# Reading a Nanobody Interface on a GIY-YIG Nuclease Family Protein

The target is a GIY-YIG nuclease family protein from Bacteroidota, and the binder is a nanobody. Residues are numbered sequentially along each chain.

Target sequence: MKGYTYILECCDGSFYTGSTKYLATRMEQHFSGNGPKYTRDRLPVKLVYFEVHQHIGIAFEREHQIKKWSRAKKIALIT

Starting nanobody, the first template: EVQLVESGGGVVQPGGSLRLSCVASRIIGRLPAVAWYRQTPGNQRDWLATIIGSDIISYADSVKGRFTVSRDNAKNTVYLQMNSLRPEDTALYYCRDYIGNYWGQGTLVTVSS

The predicted pose of the binder on its target:
Amino acid sequence: MKGYTYILECCDGSFYTGSTKYLATRMEQHFSGNGPKYTRDRLPVKLVYFEVHQHIGIAFEREHQIKKWSRAKKIALIT
Amino acid sequence: EVQLVESGGGVVQPGGSLRLSCVASRIIGRLPAVAWYRQTPGNQRDWLATIIGSDIISYADSVKGRFTVSRDNAKNTVYLQMNSLRPEDTALYYCRDYIGNYWGQGTLVTVSS
């Protein structure tokens, strides 16, 4: 089953990185204020990046990789 | 600065169909992540469907099986096909761009009530 790794830009300019099996449903949750506290407290958000992977496990590993990156490296990925 | 334009609203009988369109102004150029919402007077906007890319799609339970979201990349247009329309589907319908977080002005759908 495909997995997705994504980056949201929050209202304060910070980035939130996540992964999910169901990107469209997950975006609705964030955009409607039903997501985790971090994004819920920093609405509105924008979907600035996503990538698809063959399995959710790969997307999860990629999420954790990206979370360790500097802001400059995240911006370079977003392009 | 970017404008989204919904169209295709109108008056239909219960059981009828309409296809709504969402087009970005030339400035955006693309609509890779679009959601449809609707709003009745005195209520907040209700989410209906989201399309990301060509095939990442989700629907609200209230419209699943009756509404279909799709896109035509050549026309940079996202569609909402609405079938089996009911009086409770009467609303102002909006598209929203998740990339820039822009809204359109809405297109009115009235099901003969």
């Amino acid at each position: 089953m495909k997995g997705y790794t994504y980056i949201l830009e929050c209202c304060d300019g910070s980035f939130y990185t996540g992964s999910t099996k169901y990107l469209a449903t997950r975006m609705e949750q964030h955009f409607s204020g039903n997501g985790p506290k971090y994004t819920r407290d920093r609405l509105p958000v924008k979907l600035v990046y996503f990538e698809v992977h063959q399995h959710i496990g790969i997307a999860f590993e990629r999420e954790h990789q990206i979370k360790k990156w500097s802001r400059a490296k995240k911006i370079a990925l977003i392009t | 600065e970017v404008q989204l334009v919904e169209s295709g609203g109108g008056v239909v009988q219960p059981g009828g169909s309409l296809r709504l369109s969402c087009v970005a102004s030339r400035i955006i150029g693309r609509l890779p992540a679009v959601a449809w919402y609707r709003q009745t007077p005195g209520n907040q906007r209700d989410w209906l469907a989201t399309i990301i890319g060509s095939d990442i799609i989700s629907y609200a339970d209230s419209v699943k099986g009756r509404f279909t979201v799709s896109r035509d990349n050549a026309k940079n247009t996202v569609y909402l096909q609405m079938n089996s329309l009911r009086p409770e589907d009467t609303a102002l319908y909006y598209c929203r761009d998740y990339i820039g977080n822009y809204w359109g002005q809405g297109t009115l759908v009235t099901v003969s009530s």

The structures and the verdicts on binding are both computed from modelled interfaces; nothing here has been measured.

## Round 1: I52→W / S58→G

**Problem.** Two CDR2 residues of the template change together: I52 becomes a large aromatic and S58 loses its side chain. What happens to predicted affinity?

**Solution.** The pair is expected to reduce affinity sharply, so the template stays. In the template, I52 sits among the target's L23, A24, M27 and F50, while S58 touches A24 and hydrogen-bonds to T25. The model finds no settled placement for either replacement. Tryptophan may be too bulky for I52's site, and glycine cannot offer serine's hydroxyl, but the two effects are not separated.

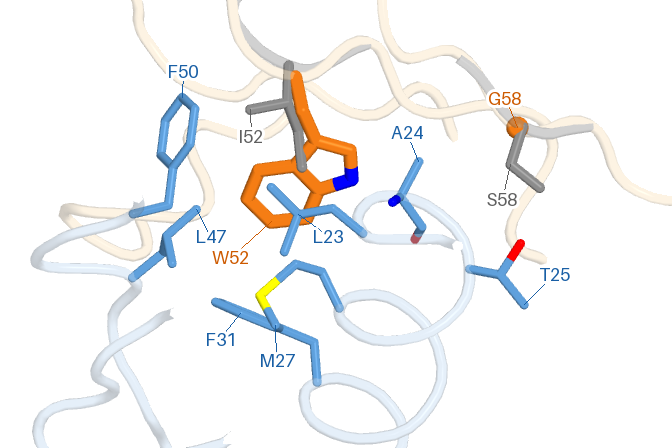
I52→W / S58→G laid onto the template's pose, with old side chains gray, new ones orange and target residues L23, A24, T25, M27, F31, L47 and F50 blue. The close-ups each come from a single predicted structure, whose polar contacts are dashed; the discussion ignores those that don't recur across predictions.

## Round 2: I56→V / S58→L

**Problem.** Still in CDR2, I56 is trimmed to valine and S58 becomes a greasy leucine. Help or harm?

**Solution.** The predicted effect is strongly negative, and the template is unchanged. I56 normally lies against the target's Y4, L23 and A24, with S58 beside it at A24 and T25. Neither new side chain settles in a reliable position. Leucine cannot hydrogen-bond to T25 through its side chain, which may contribute, though the valine could share the blame.

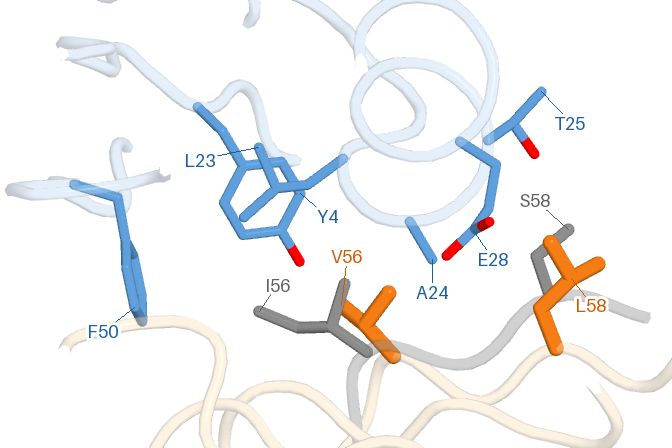
I56→V / S58→L near target residues Y4, L23, A24, T25, E28 and F50.

## Round 3: Y98→F / I99→Q

**Problem.** In CDR3, Y98 loses only its hydroxyl, while neighboring I99 becomes polar. How does the pair fare?

**Solution.** It is expected to hurt badly, and the template stays. Yet F98 keeps the contacts Y98 had: the target's M27 and F31, plus a backbone-to-backbone hydrogen bond with L47. I99 rested on L47, whereas Q99 only grazes K46 and L47. The binder's framework Y37 even gains a hydrogen bond to E28. A polar side chain beside L47 is a possible cause, but losing the tyrosine hydroxyl could matter too.

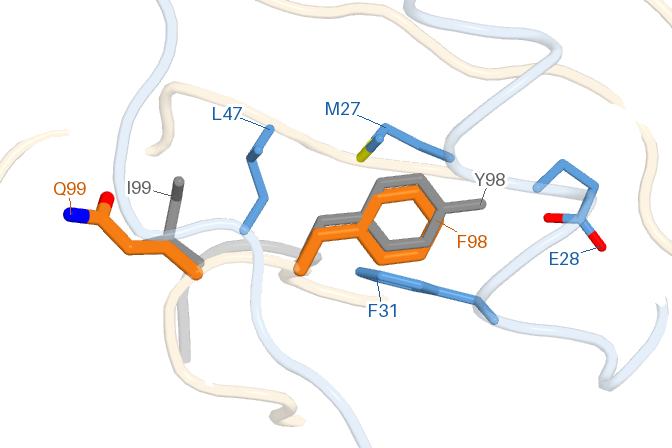
Y98→F / I99→Q near target residues M27, E28, F31 and L47.

## Round 4: I56→V / R96→K

**Problem.** Here I56 in CDR2 shortens to valine, and R96 in CDR3 becomes lysine, keeping its positive charge. What is the forecast?

**Solution.** A large loss of affinity is predicted; the template holds. I56 covers the target's Y4, L23 and A24, and R96 lies against F31. Both contacts become uncertain in the variant. Lysine lacks arginine's broad, flat end group, which may suit an aromatic neighbor less well, but this pair cannot show which change does the damage.

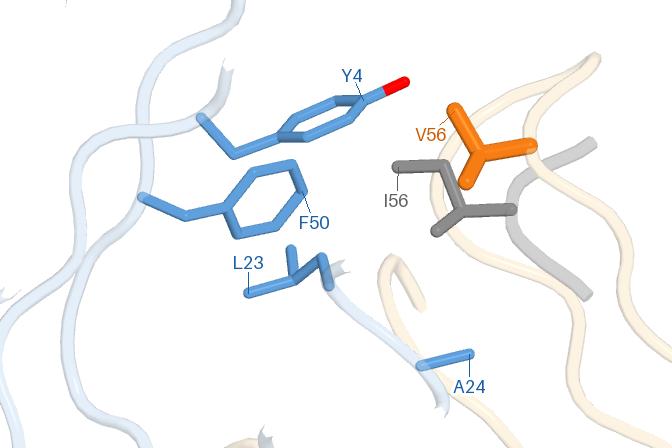
I56→V near target residues Y4, L23, A24 and F50.

## Round 5: Y98→N

**Problem.** Y98 in CDR3 changes alone, from a large aromatic to a small polar asparagine. Does the interface tolerate it?

**Solution.** The change is expected to reduce affinity greatly, leaving the template as it was. Y98 meets the target's M27 and F31 and pairs with L47 through the backbone. With N98, the model no longer gives a dependable arrangement. Asparagine has no ring to set against these hydrophobic residues, a likely reason for the loss.

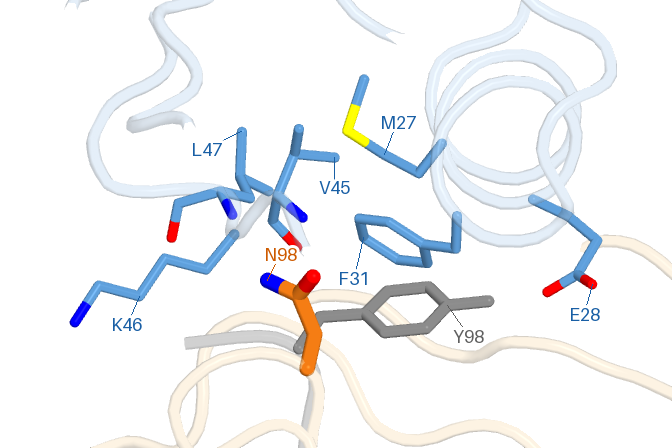
Y98→N near target residues M27, E28, F31, V45, K46 and L47.

## Round 6: I52→V

**Problem.** I52, in CDR2, gives up a single carbon. Is so small a trim noticeable?

**Solution.** Very much so: the predicted effect is strongly negative, and the template stays. I52 reaches the target's L23, A24, M27 and F50, but V52 keeps only L23 and F50. S58 picks up contact with T25, without rescuing the prediction. The shorter side chain probably fills the site less completely.

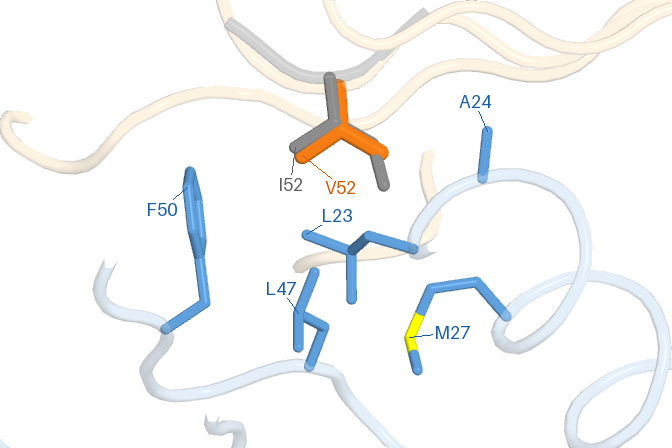
I52→V near target residues L23, A24, M27, L47 and F50.

## Round 7: I52→M

**Problem.** The same position now receives methionine, which is longer, flexible and still hydrophobic. Better or worse than isoleucine?

**Solution.** Much worse, by prediction, so isoleucine remains in the template. M52 still meets the target's L23, A24 and M27, but exchanges F50 for L47. The number of neighbors hardly explains so large a drop. One inference is that this site depends on side-chain shape as well as greasiness.

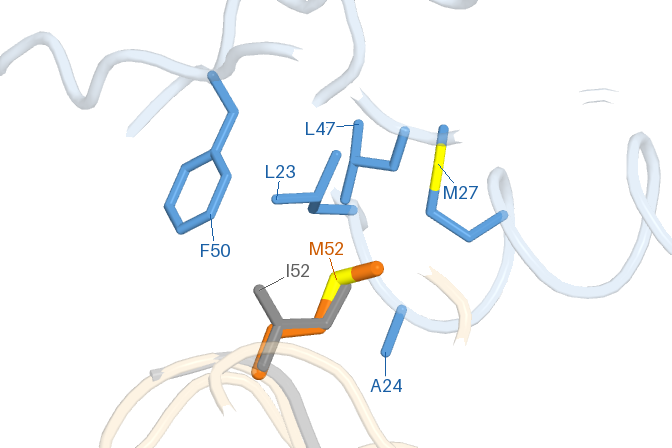
I52→M near target residues L23, A24, M27, L47 and F50.

## Round 8: I99→V

**Problem.** At I99 in CDR3, isoleucine becomes the slightly smaller valine. Which way does the prediction move?

**Solution.** The change is expected to enhance affinity, and V99 joins the template. This happens although contact thins: I99 rested on the target's L47, while V99 only skims K46 and L47. The contacts therefore do not explain the gain. Perhaps the smaller hydrophobic side chain is simply easier to accommodate here.

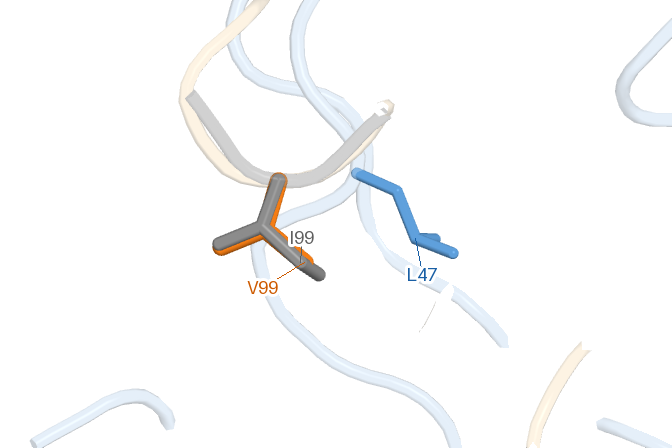
I99→V near target residue L47.

## Round 9: S58→I / V99→K

**Problem.** On the updated template, S58 in CDR2 becomes hydrophobic and V99 in CDR3 becomes positively charged. What follows?

**Solution.** The pair is expected to hurt severely, and neither change is kept. S58's contact with the target's A24 and hydrogen bond to T25 are replaced by an unreliable placement, as is V99's light touch on K46 and L47. Lysine would bring a positive charge near the positive K46, a plausible problem, but the loss of serine may weigh as much.

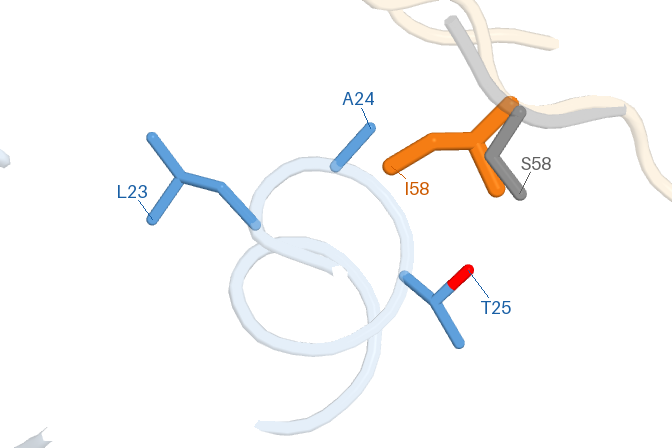
S58→I laid onto the template's pose, near target residues L23, A24 and T25.

## Round 10: G29→Y / G100→R

**Problem.** Two glycines gain large side chains: G29 in CDR1 and G100 in CDR3. What does the model expect?

**Solution.** The predicted effect is positive, and both changes enter the template. Y29, like G29, has no steady contact with the target. R100, like G100, only brushes K46, a residue of like charge, so direct attraction is an unlikely reason. Meanwhile, the side chain of the binder's N101 gains a hydrogen bond to the backbone of V45. That may help, but the credit cannot be divided between the two changes.

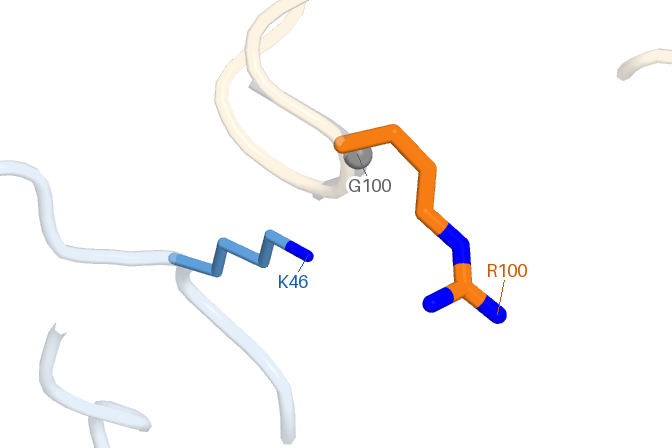
G100→R near target residue K46.

## Round 11: I52→L

**Problem.** In CDR2, I52 becomes leucine, with the same atoms but a different branching. Does that matter?

**Solution.** It matters a great deal: a large loss is predicted, and I52 stays in the template. L52 holds on to the target's L23, A24 and F50, but swaps M27 for L47, while the binder's I56 gains contact with F50. Since size and greasiness barely change, shape is the likeliest explanation.

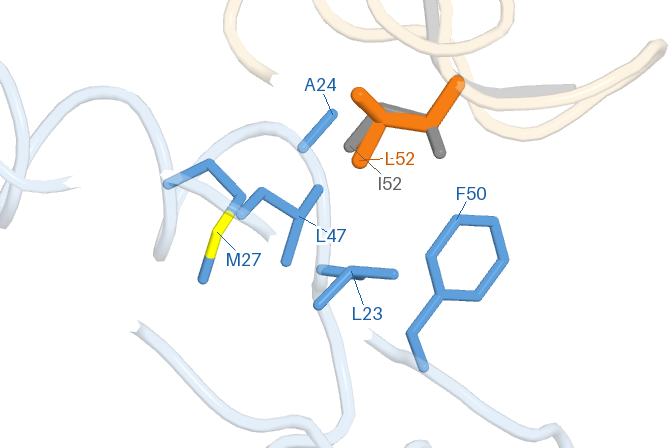
I52→L near target residues L23, A24, M27, L47 and F50.

## Round 12: Y98→R

**Problem.** Y98 in CDR3 becomes arginine, long but charged. Can length stand in for an aromatic ring?

**Solution.** Apparently not; the change is expected to weaken binding strongly, and the template keeps Y98. The tyrosine's contacts with the target's M27 and F31, and its backbone pairing with L47, give way to an uncertain arrangement. A positive charge is probably costly among these hydrophobic neighbors.

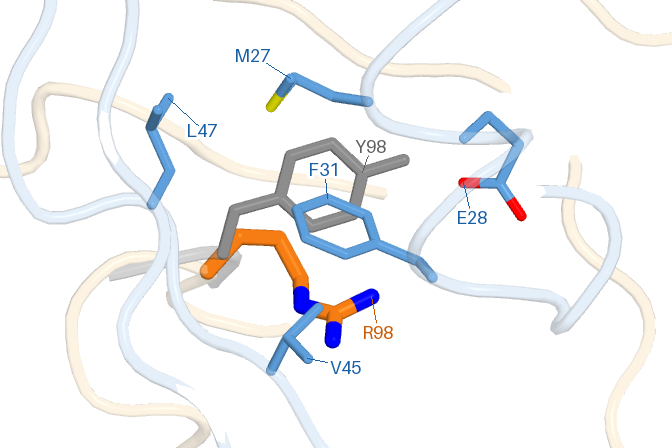
Y98→R near target residues M27, E28, F31, V45 and L47.

## Round 13: A33→D

**Problem.** In CDR1, the small, neutral A33 becomes a negatively charged aspartate. What is the effect?

**Solution.** A steep drop in affinity is predicted, and A33 is retained. Alanine makes only slight contact with the target's L47, yet the model cannot place D33 with confidence. An acidic group next to a leucine is a poor chemical match, which may be enough to disturb the fit.

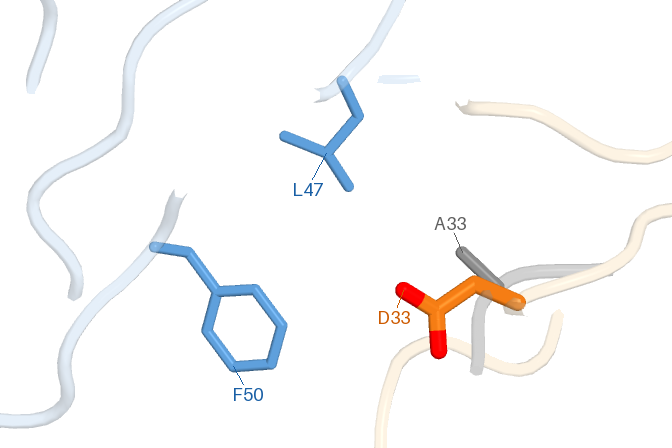
A33→D laid onto the template's pose, near target residues L47 and F50.

## Round 14: I52→V / Y98→K

**Problem.** Valine returns at I52 in CDR2, now joined by lysine at Y98 in CDR3. How does the combination score?

**Solution.** It is expected to hurt affinity badly, so the template carries on unaltered. I52's contacts with the target's L23, A24, M27 and F50, and Y98's with M27, F31 and L47, all become unreliable. Valine alone already had a strongly negative forecast; lysine also replaces a ring with a charge, but its own share is not isolated.

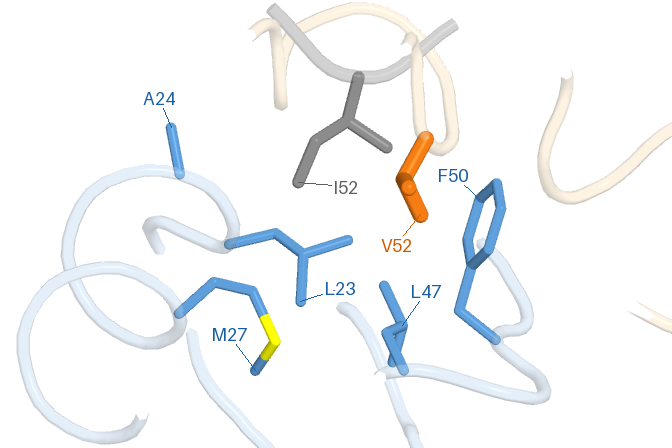
I52→V near target residues L23, A24, M27, L47 and F50.

## Round 15: I56→V

**Problem.** I56 in CDR2 becomes valine, this time with no partner. What does it do by itself?

**Solution.** It is expected to reduce affinity, plainly but less drastically than many changes so far, and I56 stays. V56 touches the same target residues as before: Y4, L23 and A24. The contact list therefore shows no difference; slightly less hydrophobic surface is a reasonable guess.

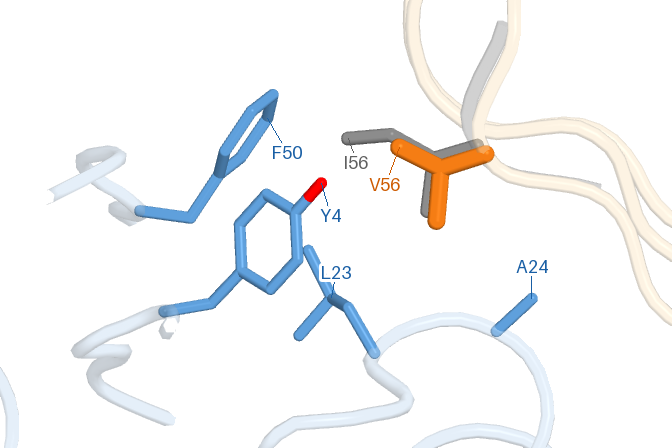
I56→V near target residues Y4, L23, A24 and F50.

## Round 16: I56→R / R100→S

**Problem.** I56 in CDR2 becomes charged, while R100 in CDR3 shrinks to serine. Where does the prediction go?

**Solution.** Sharply downward, with the template unchanged. I56 lies on the target's Y4, L23 and A24, and R100 only skims K46; neither replacement finds a trustworthy position. Charge in place of I56's hydrophobic side chain is a likely handicap, although the loss of R100 may also contribute.

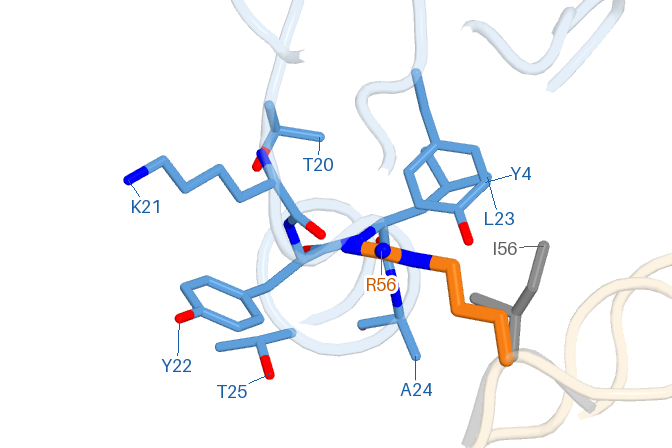
I56→R laid onto the template's pose, near target residues Y4, T20, K21, Y22, L23, A24 and T25.

## Round 17: R96→Y

**Problem.** R96 in CDR3 becomes tyrosine, trading a charge for an aromatic ring. Would a ring suit this spot?

**Solution.** The predicted effect is strongly negative, and R96 remains. Y96 still lies against the target's F31, and the binder's N101 gains contact with K46, so the contacts do not account for the loss. The missing positive charge may matter, but no partner for it is evident.

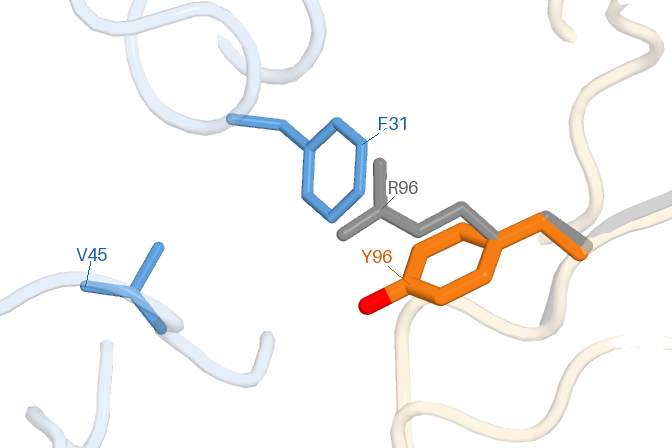
R96→Y near target residues F31 and V45.

## Round 18: P32→I

**Problem.** In CDR1, P32 becomes isoleucine. Does a residue at the margin of the interface make any difference?

**Solution.** It is expected to help, and I32 becomes part of the template. P32 has no steady contact with the target, whereas I32 lightly touches F50. A little added hydrophobic contact fits the gain, though so faint a touch may not be the whole story.

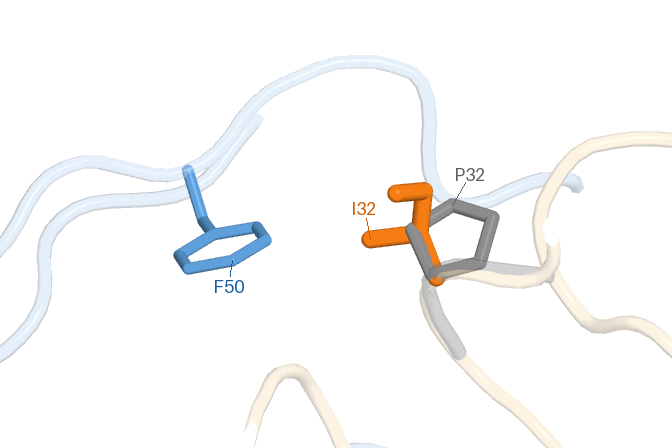
P32→I near target residue F50.

## Round 19: I56→H / V99→L

**Problem.** I56 in CDR2 becomes histidine, and V99 in CDR3 grows to leucine. Does the pair improve on the template?

**Solution.** No: a large loss is predicted, and both changes are dropped. I56's contacts with the target's Y4, L23 and A24 and V99's slight touch on K46 and L47 lose their reliable placement. Histidine is more polar than isoleucine, a probable drawback, but leucine's part remains unknown.

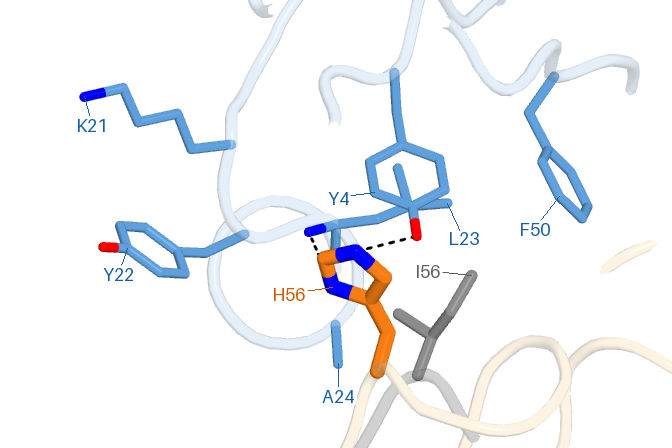
I56→H near target residues Y4, K21, Y22, L23, A24 and F50.

## The best design

The overall best is the template from round 18, carrying I99→V, G29→Y, G100→R and P32→I. Its predicted affinity is far better than the starting design's.

Final nanobody: EVQLVESGGGVVQPGGSLRLSCVASRIIYRLIAVAWYRQTPGNQRDWLATIIGSDIISYADSVKGRFTVSRDNAKNTVYLQMNSLRPEDTALYYCRDYVRNYWGQGTLVTVSS

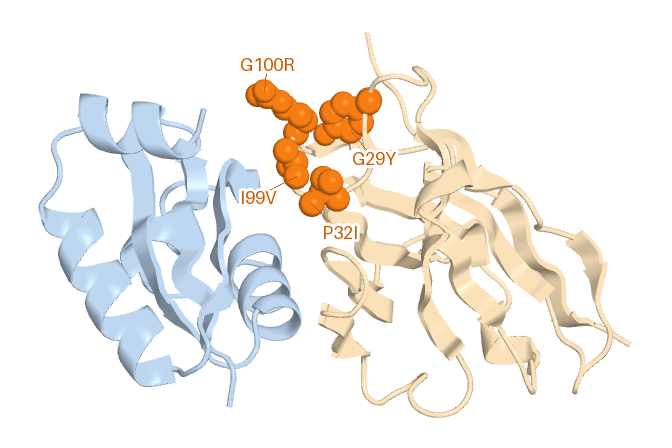
The whole final complex, with the target pale blue, the binder pale orange and the side chains that differ from the start shown as orange spheres.

## What this target wants from a binder

The predictions favor a hydrophobic core from CDR2. Position 52 wants isoleucine specifically: valine, methionine and leucine each fare much worse alone against the target's L23, A24, M27 and F50. Position 56 also favors isoleucine; valine alone is worse, and the pairs containing arginine or histidine do badly. Serine at 58 is best kept for its contacts with A24 and T25, though its replacements were only tried in pairs.

In CDR3, tyrosine at 98 suits M27 and F31, and asparagine or arginine there is strongly disfavored. Arginine is favored at 96, beside F31, for reasons the contacts leave open. Valine is preferred to isoleucine at 99, while glutamine, lysine and leucine appeared only in losing pairs. Tyrosine at 29 and arginine at 100 are favored together, without separate credit.

In CDR1, isoleucine at 32 is favored near F50, while aspartate at 33, near L47, is best avoided. Overall, the predictions favor closely shaped hydrophobic side chains against the hydrophobic patch, and advise against placing charges there.